# Designing a minibinder for a bacterial ACT domain-containing protein

The surface covered by the binder, on a bacterial ACT domain-containing protein, consisted of an exposed β-strand edge, a loop and short helix on one side, and neighbouring strands and loops on the other.

The target sequence was: MNHTNLTLSLLADTFAICRLESDAGIPSWALAGDFFSVTRTKEELSLVCLQKIVPEGTRCEKDFRSIKVEGPLDFALVGVLASLTKALAQEEISIMAISTFDTDYLLVKEAQVDRAVQKLSQAGHRFV

The 64-residue binder began as: SALRDFLAAVLEILDENPDPDSARVATKVNGHIGILTFAGVSKEQLERDKAQLRAYLEEADREQ

Structure prediction before any mutation:
Amino acid sequence: MNHTNLTLSLLADTFAICRLESDAGIPSWALAGDFFSVTRTKEELSLVCLQKIVPEGTRCEKDFRSIKVEGPLDFALVGVLASLTKALAQEEISIMAISTFDTDYLLVKEAQVDRAVQKLSQAGHRFV
Amino acid sequence: SALRDFLAAVLEILDENPDPDSARVATKVNGHIGILTFAGVSKEQLERDKAQLRAYLEEADREQ
């Protein structure tokens, strides 16, 4: 009644979520690869980027995998992200959600990713 | 390069942004997906970021 069965994929790369000082320059390594996110606020410079390129000593959380919702999502489609996060919350799996114009990505710790895939499959979603 | 094309597109959008201290650019160029979000930053900080991205663009242009 309130969710659509989605096609999902698990991206091959491992990502890190890094924190730099709010006035730090955007590092060139943060822009590498096929997917990244850079957020600057008054409090921090936050990066989502390929883990393998993060320099030693960088303050970061590591070992994230990314679950991508395949295919462009129609903007009128309601509750896609909420449905996914509700299912994962039932397993107490923490996520970081990143939305683009076309779709959503969910970052999940490597240690929890198999449980996440299993739960989302049980909810009716298909992994390709 | 996909990074070069991405940086050029991002800089064009940022140069035309009427509110530079609150901007979000999400774009996809040749399979390279990047999101840059600026929330509550000063005009000076945004201009520093734009200058740095422009320097990266110039470097990418030299790579051939």

The binder's second strand paired with the target's edge from Asp34 to Arg40, while its second helix lay across target Ile26, Leu31 and Arg40. Every structure, gain, loss and unchanged result here was estimated by computation, not measured. Each variant was made from, and compared with, the best design so far, called the template. Residues below belong to the binder unless marked as the target's.

## The second helix and the target's loop

The first variant combined Leu53→Val and Tyr56→Leu. Leu53 had only grazed target Leu31, whereas Tyr56 had hydrogen-bonded to the backbone of target Ile26 and Ser28 and rested against target Pro27, Ser28 and Leu31. The pair was predicted to be severely damaging. The binder could no longer be placed reliably, plausibly through loss of the tyrosine's contacts, although the substitutions were not separated.

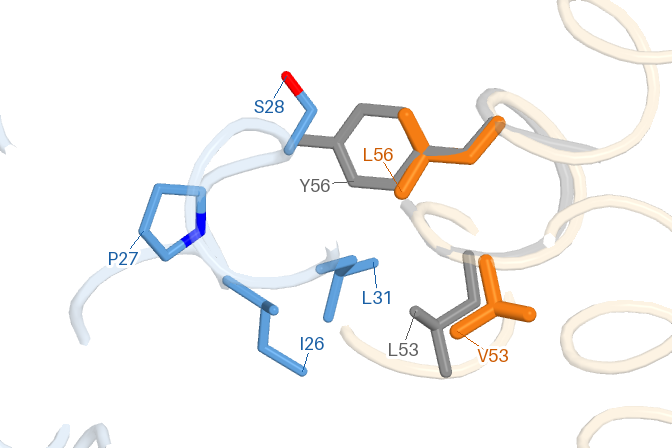
Leu53→Val and Tyr56→Leu near target Ile26, Pro27, Ser28 and Leu31, with old side chains gray, new ones orange and target residues blue. These views use one predicted model apiece and draw its polar contacts as dashes; the text follows the consensus of the predictions, so the two can differ.

Tyr56→Ser changed only that loop-binding tyrosine. Its predicted effect was also very damaging. Serine merely brushed target Ser28, suggesting that a hydroxyl was of little use without the ring that gave it reach and packing surface.

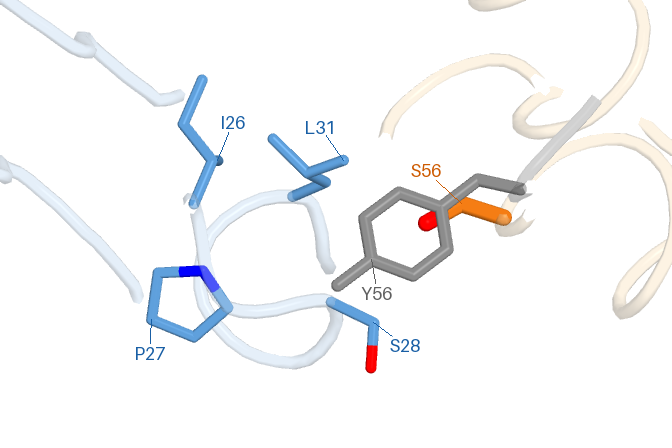
Tyr56→Ser beside target Ile26, Pro27, Ser28 and Leu31.

## The strands and the target's sheet

Arg24→Met came with Gly34→Leu. Arg24, on the first strand, had hydrogen-bonded to the backbone of target Ser99, and Gly34, on the second, had scarcely met target Phe36. The variant was predicted to be damaging. Leucine packed against target Phe36, but His32 lost its contact with that ring, and methionine could not replace the arginine's hydrogen bond. Either substitution could have been responsible.

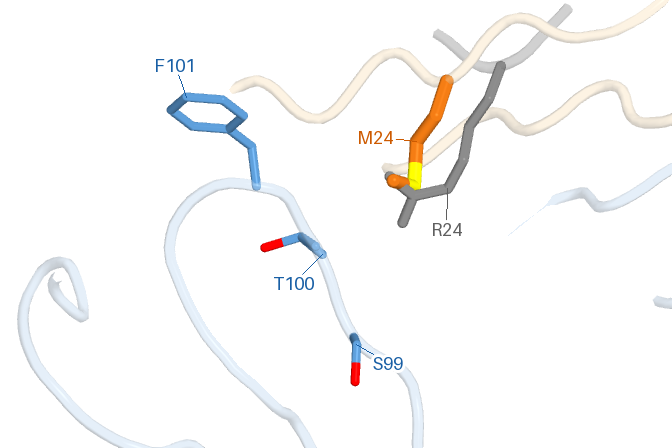
Arg24→Met beside target Ser99, Thr100 and Phe101.

His32→Phe replaced a second-strand residue that touched target Phe36 and hydrogen-bonded to the backbone of target Leu31 and Gly33. It was predicted to be tolerated, with no clear gain, and was not kept. Phenylalanine lay against target Asp34 and Phe36, so packing may have offset the lost bonds.

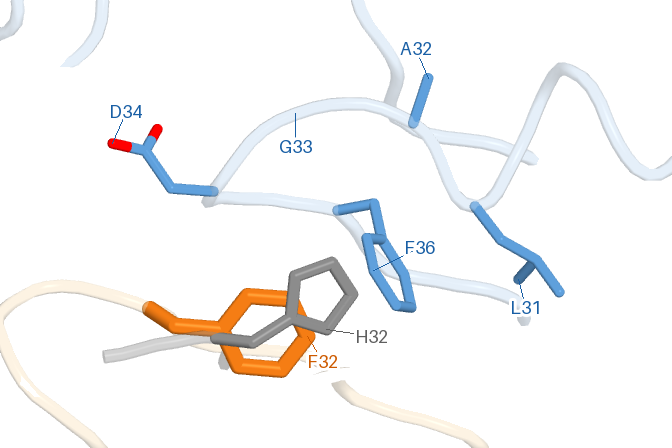
His32→Phe among target Leu31, Gly33, Asp34 and Phe36.

At the strand's other end, Ala39→Glu altered a residue whose backbone paired with target Arg40. The substitution was predicted to be advantageous and entered the template. The pairing persisted, Leu36 gained contacts with target Phe36 and Val38, and His32 with target Gly33. A negative charge near target Arg40 may have helped, but no new salt bridge appeared.

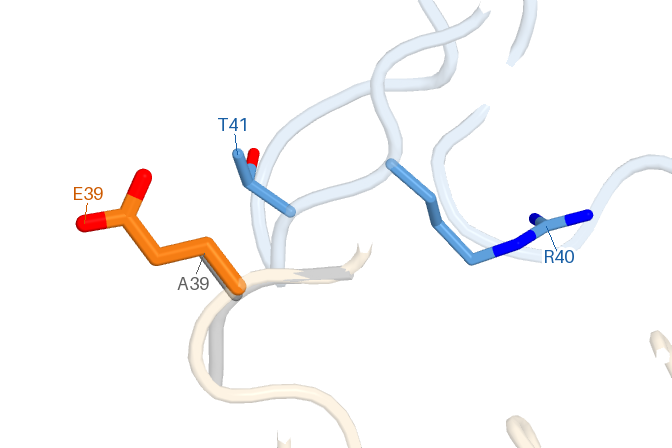
Ala39→Glu beside target Arg40 and Thr41.

Ile35→Leu fell mid-strand, where isoleucine had paired with the backbone of target Phe36 and Val38 and packed against target Ser37 and Thr100. The exchange was predicted to be damaging. Leucine kept the pairing but lost target Thr100. Isoleucine branches at the β-carbon, next to the backbone, and that shape probably fitted this spot better.

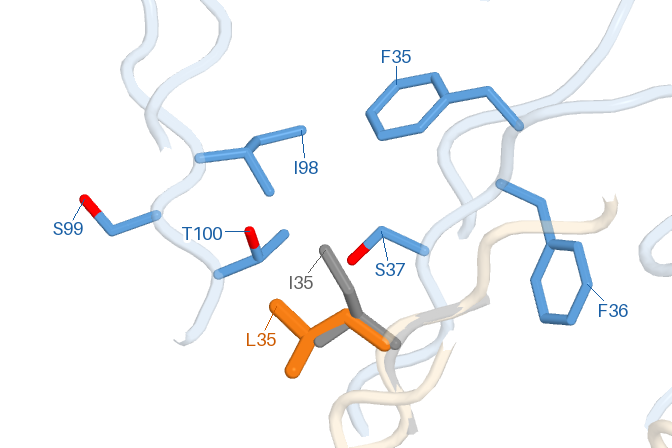
Ile35→Leu near target Phe35, Ser37 and Thr100.

Ile33→Tyr, Thr37→Asn and Gly40→Trp were made together. Ile33 and Thr37, both paired to the target's strand, had rested on target Phe35 and Thr39 respectively, while Gly40, in a loop, had skimmed target Lys42. The combination was predicted to be highly damaging. The pairing survived and tyrosine even added a hydrogen bond to target Lys68. His32 and Leu36 each lost some packing, but the contacts did not readily explain so large a decline.

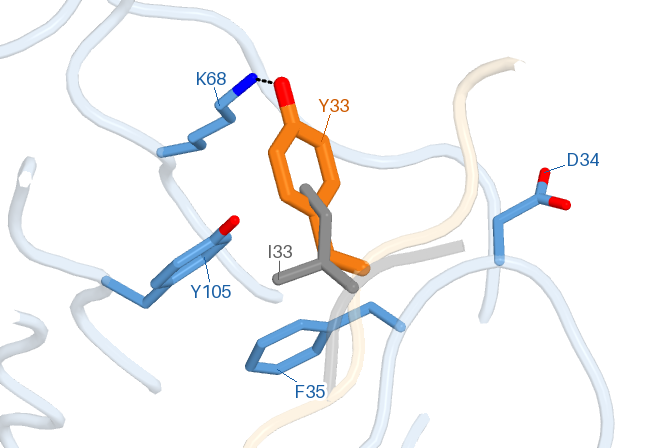
Ile33→Tyr among target Asp34, Phe35, Lys68 and Tyr105.

Lys28→Glu accompanied Ile33→Thr. Lys28, on the first strand, had held its positive charge near target Lys68, and Ile33 had lain on target Phe35. Predicted to be advantageous, this pair joined Glu39 in the template. Threonine preserved the pairing and packing, while glutamate made no persistent contact. Relief of charge repulsion was a plausible reason, though neither substitution was tested alone.

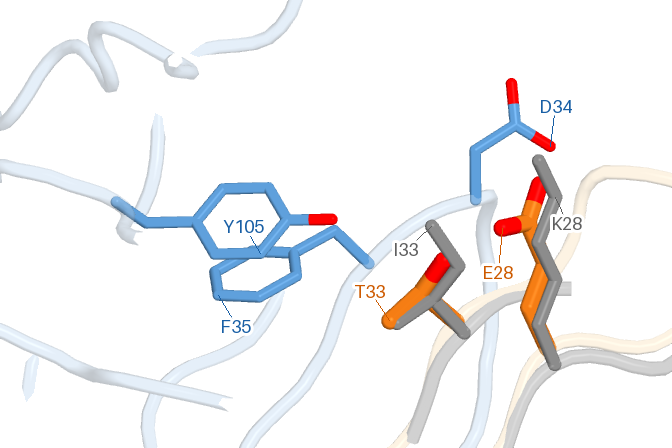
Ile33→Thr and Lys28→Glu with target Asp34, Phe35 and Tyr105.

## The face between target Phe36 and Arg40

Asp49→Gln changed a second-helix residue that packed against target Ile26 and Arg40 and formed a salt bridge with the latter. It was predicted to be severely damaging. No trustworthy arrangement of the complex emerged, and removing a well-placed negative charge probably contributed.

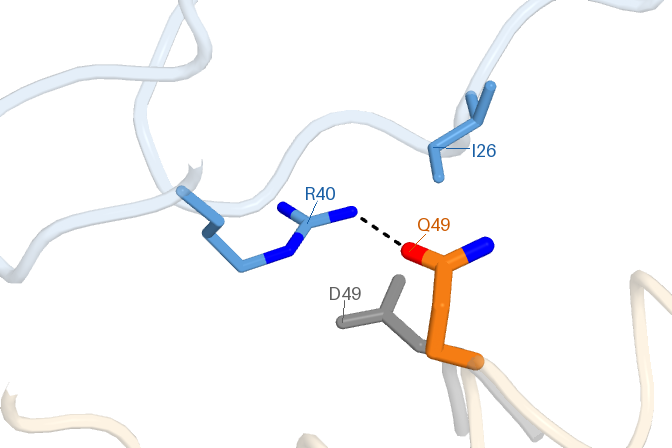
Asp49→Gln beside target Ile26 and Arg40.

Ala26→Ser and Leu36→Val altered one residue on each strand. Ala26 had touched target Thr100, and Leu36 had spanned target Phe36 and Val38. Together they were predicted to be damaging. Serine kept its contact, but valine hardly reached target Val38, and Phe38 lost target Ile26. Thinner hydrophobic packing was a likely cause, without excluding a cost from serine.

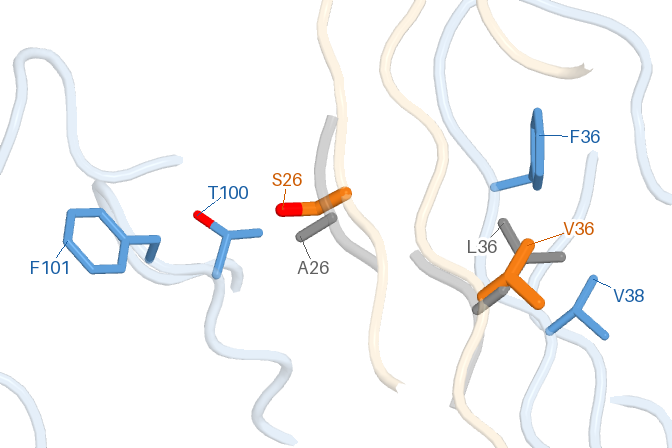
Leu36→Val and Ala26→Ser with target Phe36, Val38 and Thr100.

Gly34→Tyr put a ring where glycine had only grazed target Phe36. It was predicted to be tolerated, leaving the template unchanged. Tyrosine packed against target Asp34 and Phe36 and hydrogen-bonded to the backbone of target Gly33. However, His32 lost its own bond to that glycine and Leu36 lost its packing, so gains and losses may have cancelled.

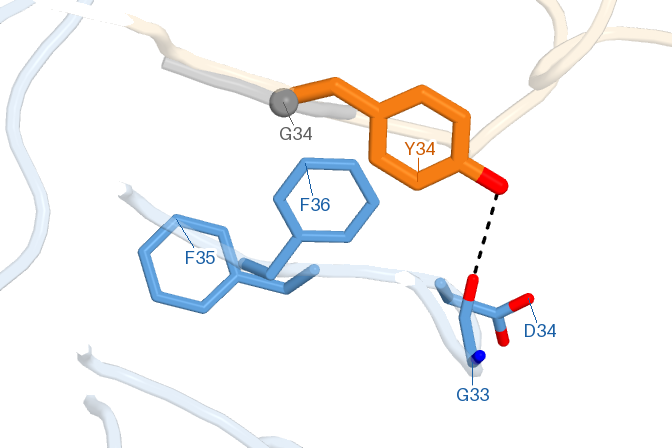
Gly34→Tyr beside target Gly33, Asp34 and Phe36.

Phe38→Trp enlarged a second-strand ring lying against target Ile26 and Arg40. This too was predicted to be tolerated, without benefit, and was not adopted. Tryptophan retained only target Arg40, perhaps enough for an aromatic residue here.

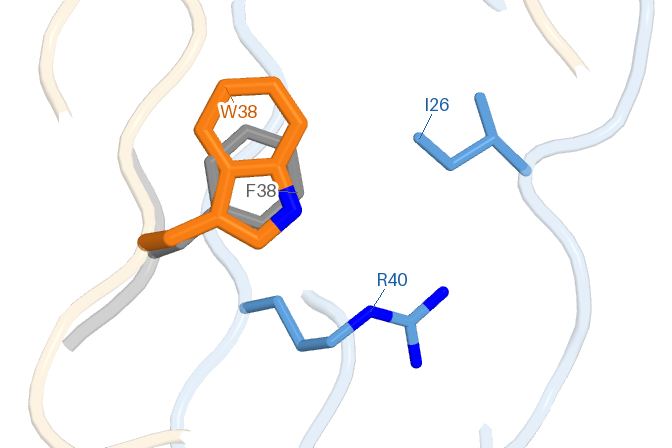
Phe38→Trp beside target Ile26 and Arg40.

Leu36→Ile rearranged the side chain spanning target Phe36 and Val38. The prediction was that this would be damaging. Isoleucine held only target Phe36, and Phe38 again lost target Ile26. Taken with the valine variant, this suggested that leucine's more distant branch filled the space better.

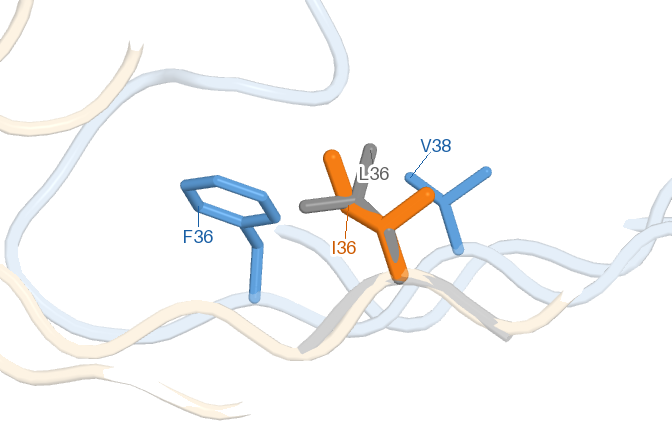
Leu36→Ile beside target Phe36 and Val38.

Asp49→Glu added one carbon to the acid that touched target Ile26 and bridged to target Arg40. It was predicted to be very damaging. The salt bridge remained, but contact with target Ile26 vanished, as did those of Leu36 with target Val38 and Val41 with target Thr41. Length apparently mattered as well as charge.

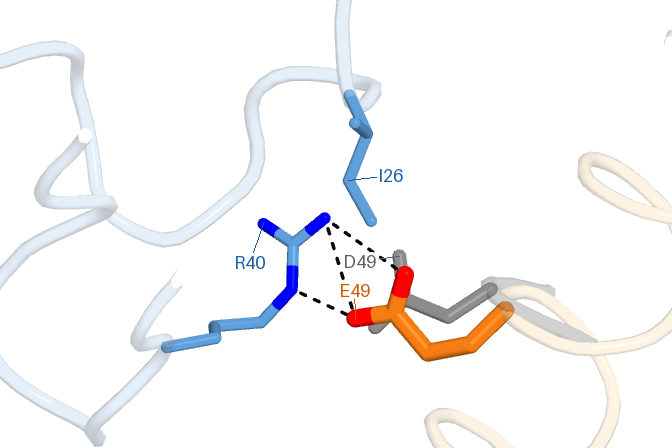
Asp49→Glu beside target Ile26 and Arg40.

## Across the strand edge and its flanks

Leu7→Phe, Ile35→Met and Asp49→Ala formed one variant. Leu7, on the first helix, had lightly touched target Leu31, Ile35 had contacted target Phe35, Ser37 and Thr100, and Asp49 had engaged target Ile26 and Arg40. The set was predicted to be severely damaging. The binder's position became uncertain. Losing aspartate might have sufficed, given its other replacements, but all three substitutions could have contributed.

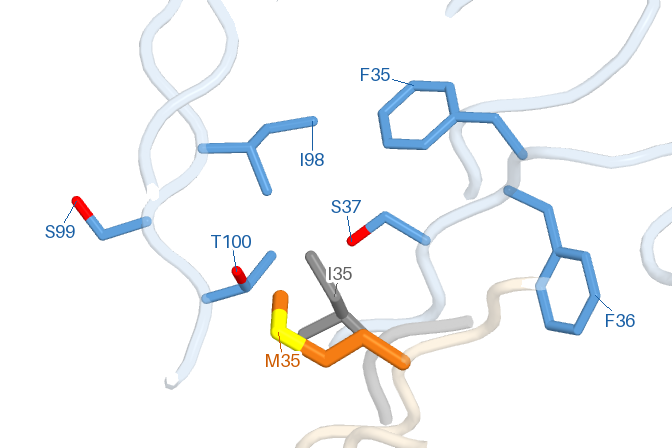
Ile35→Met near target Phe35, Ser37 and Thr100.

Arg24→Glu, Phe38→Thr and Val41→Glu came next. Arg24 had bonded to the backbone of target Ser99, Phe38 had covered target Ile26 and Arg40, and the loop residue Val41 had met target Arg40 and Thr41. Their joint effect was predicted to be highly damaging. Glu41 gained a hydrogen bond to the backbone of target Thr41, but Glu24 and Thr38 made only faint contact, losses that probably outweighed it.

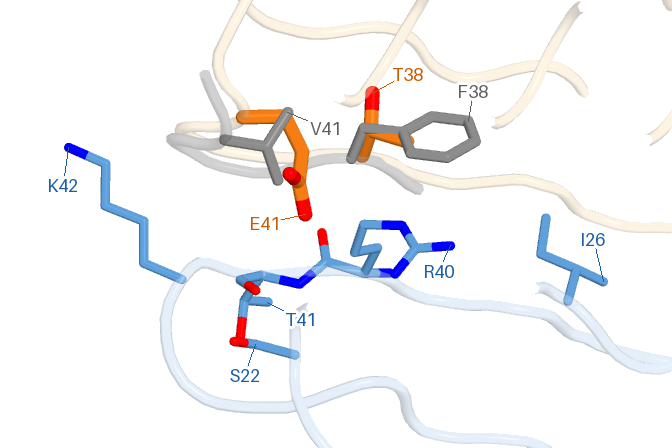
Val41→Glu and Phe38→Thr with target Ile26, Arg40 and Thr41.

On the second helix, Gln52→Phe replaced a residue that touched target Gly25 and hydrogen-bonded to the backbone of target Ile26. It was predicted to be damaging. The ring reached target Ile26, Ser28 and Leu31, but both glutamine's and Tyr56's bonds to target Ile26 disappeared. The added bulk may have disturbed the neighbouring tyrosine.

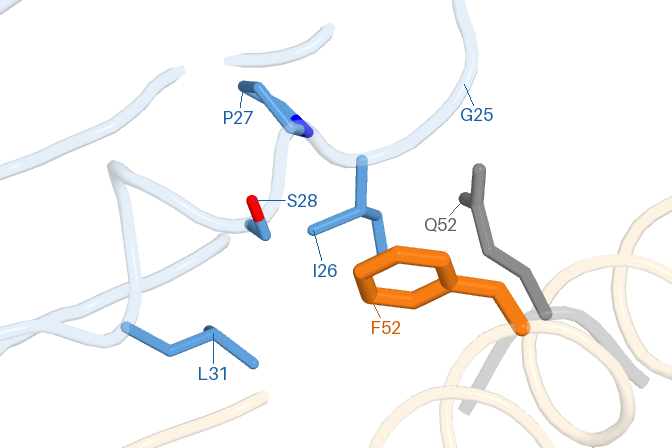
Gln52→Phe near target Gly25, Ile26, Ser28 and Leu31.

Gly34→Val revisited the glycine that skimmed target Phe36. This substitution was predicted to be strongly damaging. Valine packed against that ring while Leu36 lost its contacts. Because tyrosine had been tolerated with the same loss, this did not explain the result; branching close to the backbone may have caused crowding.

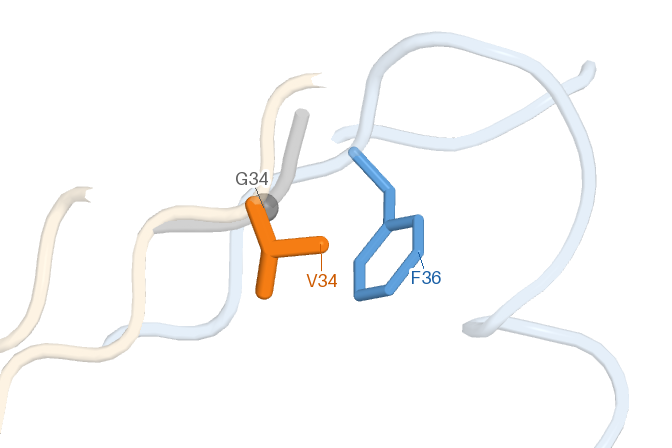
Gly34→Val beside target Phe36.

Ala23→Ile and Val29→Ser, on the first strand, were combined with Gln45→Ile on the second helix. Only Gln45 had steadily touched the target, at its Arg40. The variant was predicted to be advantageous and became the template. Ile45 packed against target Asp23 and Arg40, and Thr33 gained a hydrogen bond to target Tyr105, although Leu36 and Val41 lost packing. Ile45 may have helped, but Ile23 and Ser29, still without steady contacts, could have acted through the binder's fold.

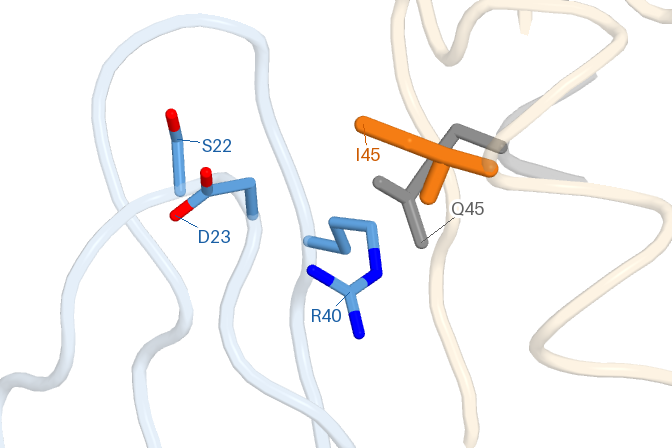
Gln45→Ile beside target Ser22, Asp23 and Arg40.

## The whole interface

That template was the best design overall, predicted to be far better than the start. It carried Ala23→Ile, Lys28→Glu, Val29→Ser, Ile33→Thr, Ala39→Glu and Gln45→Ile.

Its sequence was: SALRDFLAAVLEILDENPDPDSIRVATESNGHTGILTFEGVSKEILERDKAQLRAYLEEADREQ

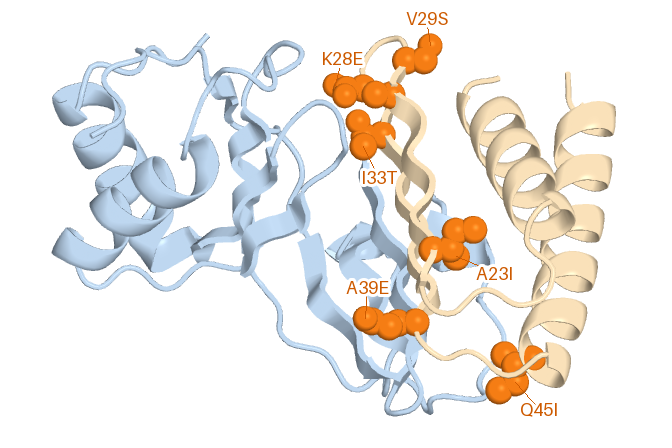
The final complex, with the target pale blue, the binder pale orange and side chains differing from the start as orange spheres.

The predictions favored a strand paired to the target's edge through positions 33, 35, 37 and 39, with isoleucine at 35 and leucine at 36, although the latter's contacts varied. On the helix they favored a short acid at 49 facing target Arg40, with glutamine at 52 and tyrosine at 56 hydrogen-bonding to the target's backbone. Glutamate was preferred to alanine at 39. Support for Arg24, Thr33, Ile45 and Glu28, which ultimately formed a salt bridge with target Lys68, came only from combined substitutions.

Positions 32, 34 and 38 accepted the aromatic replacements tried, without predicted gain. The changes to avoid were shrinking Tyr56, lengthening or neutralizing Asp49, interchanging leucine and isoleucine at 35 or 36, and placing valine at 34 or phenylalanine at 52.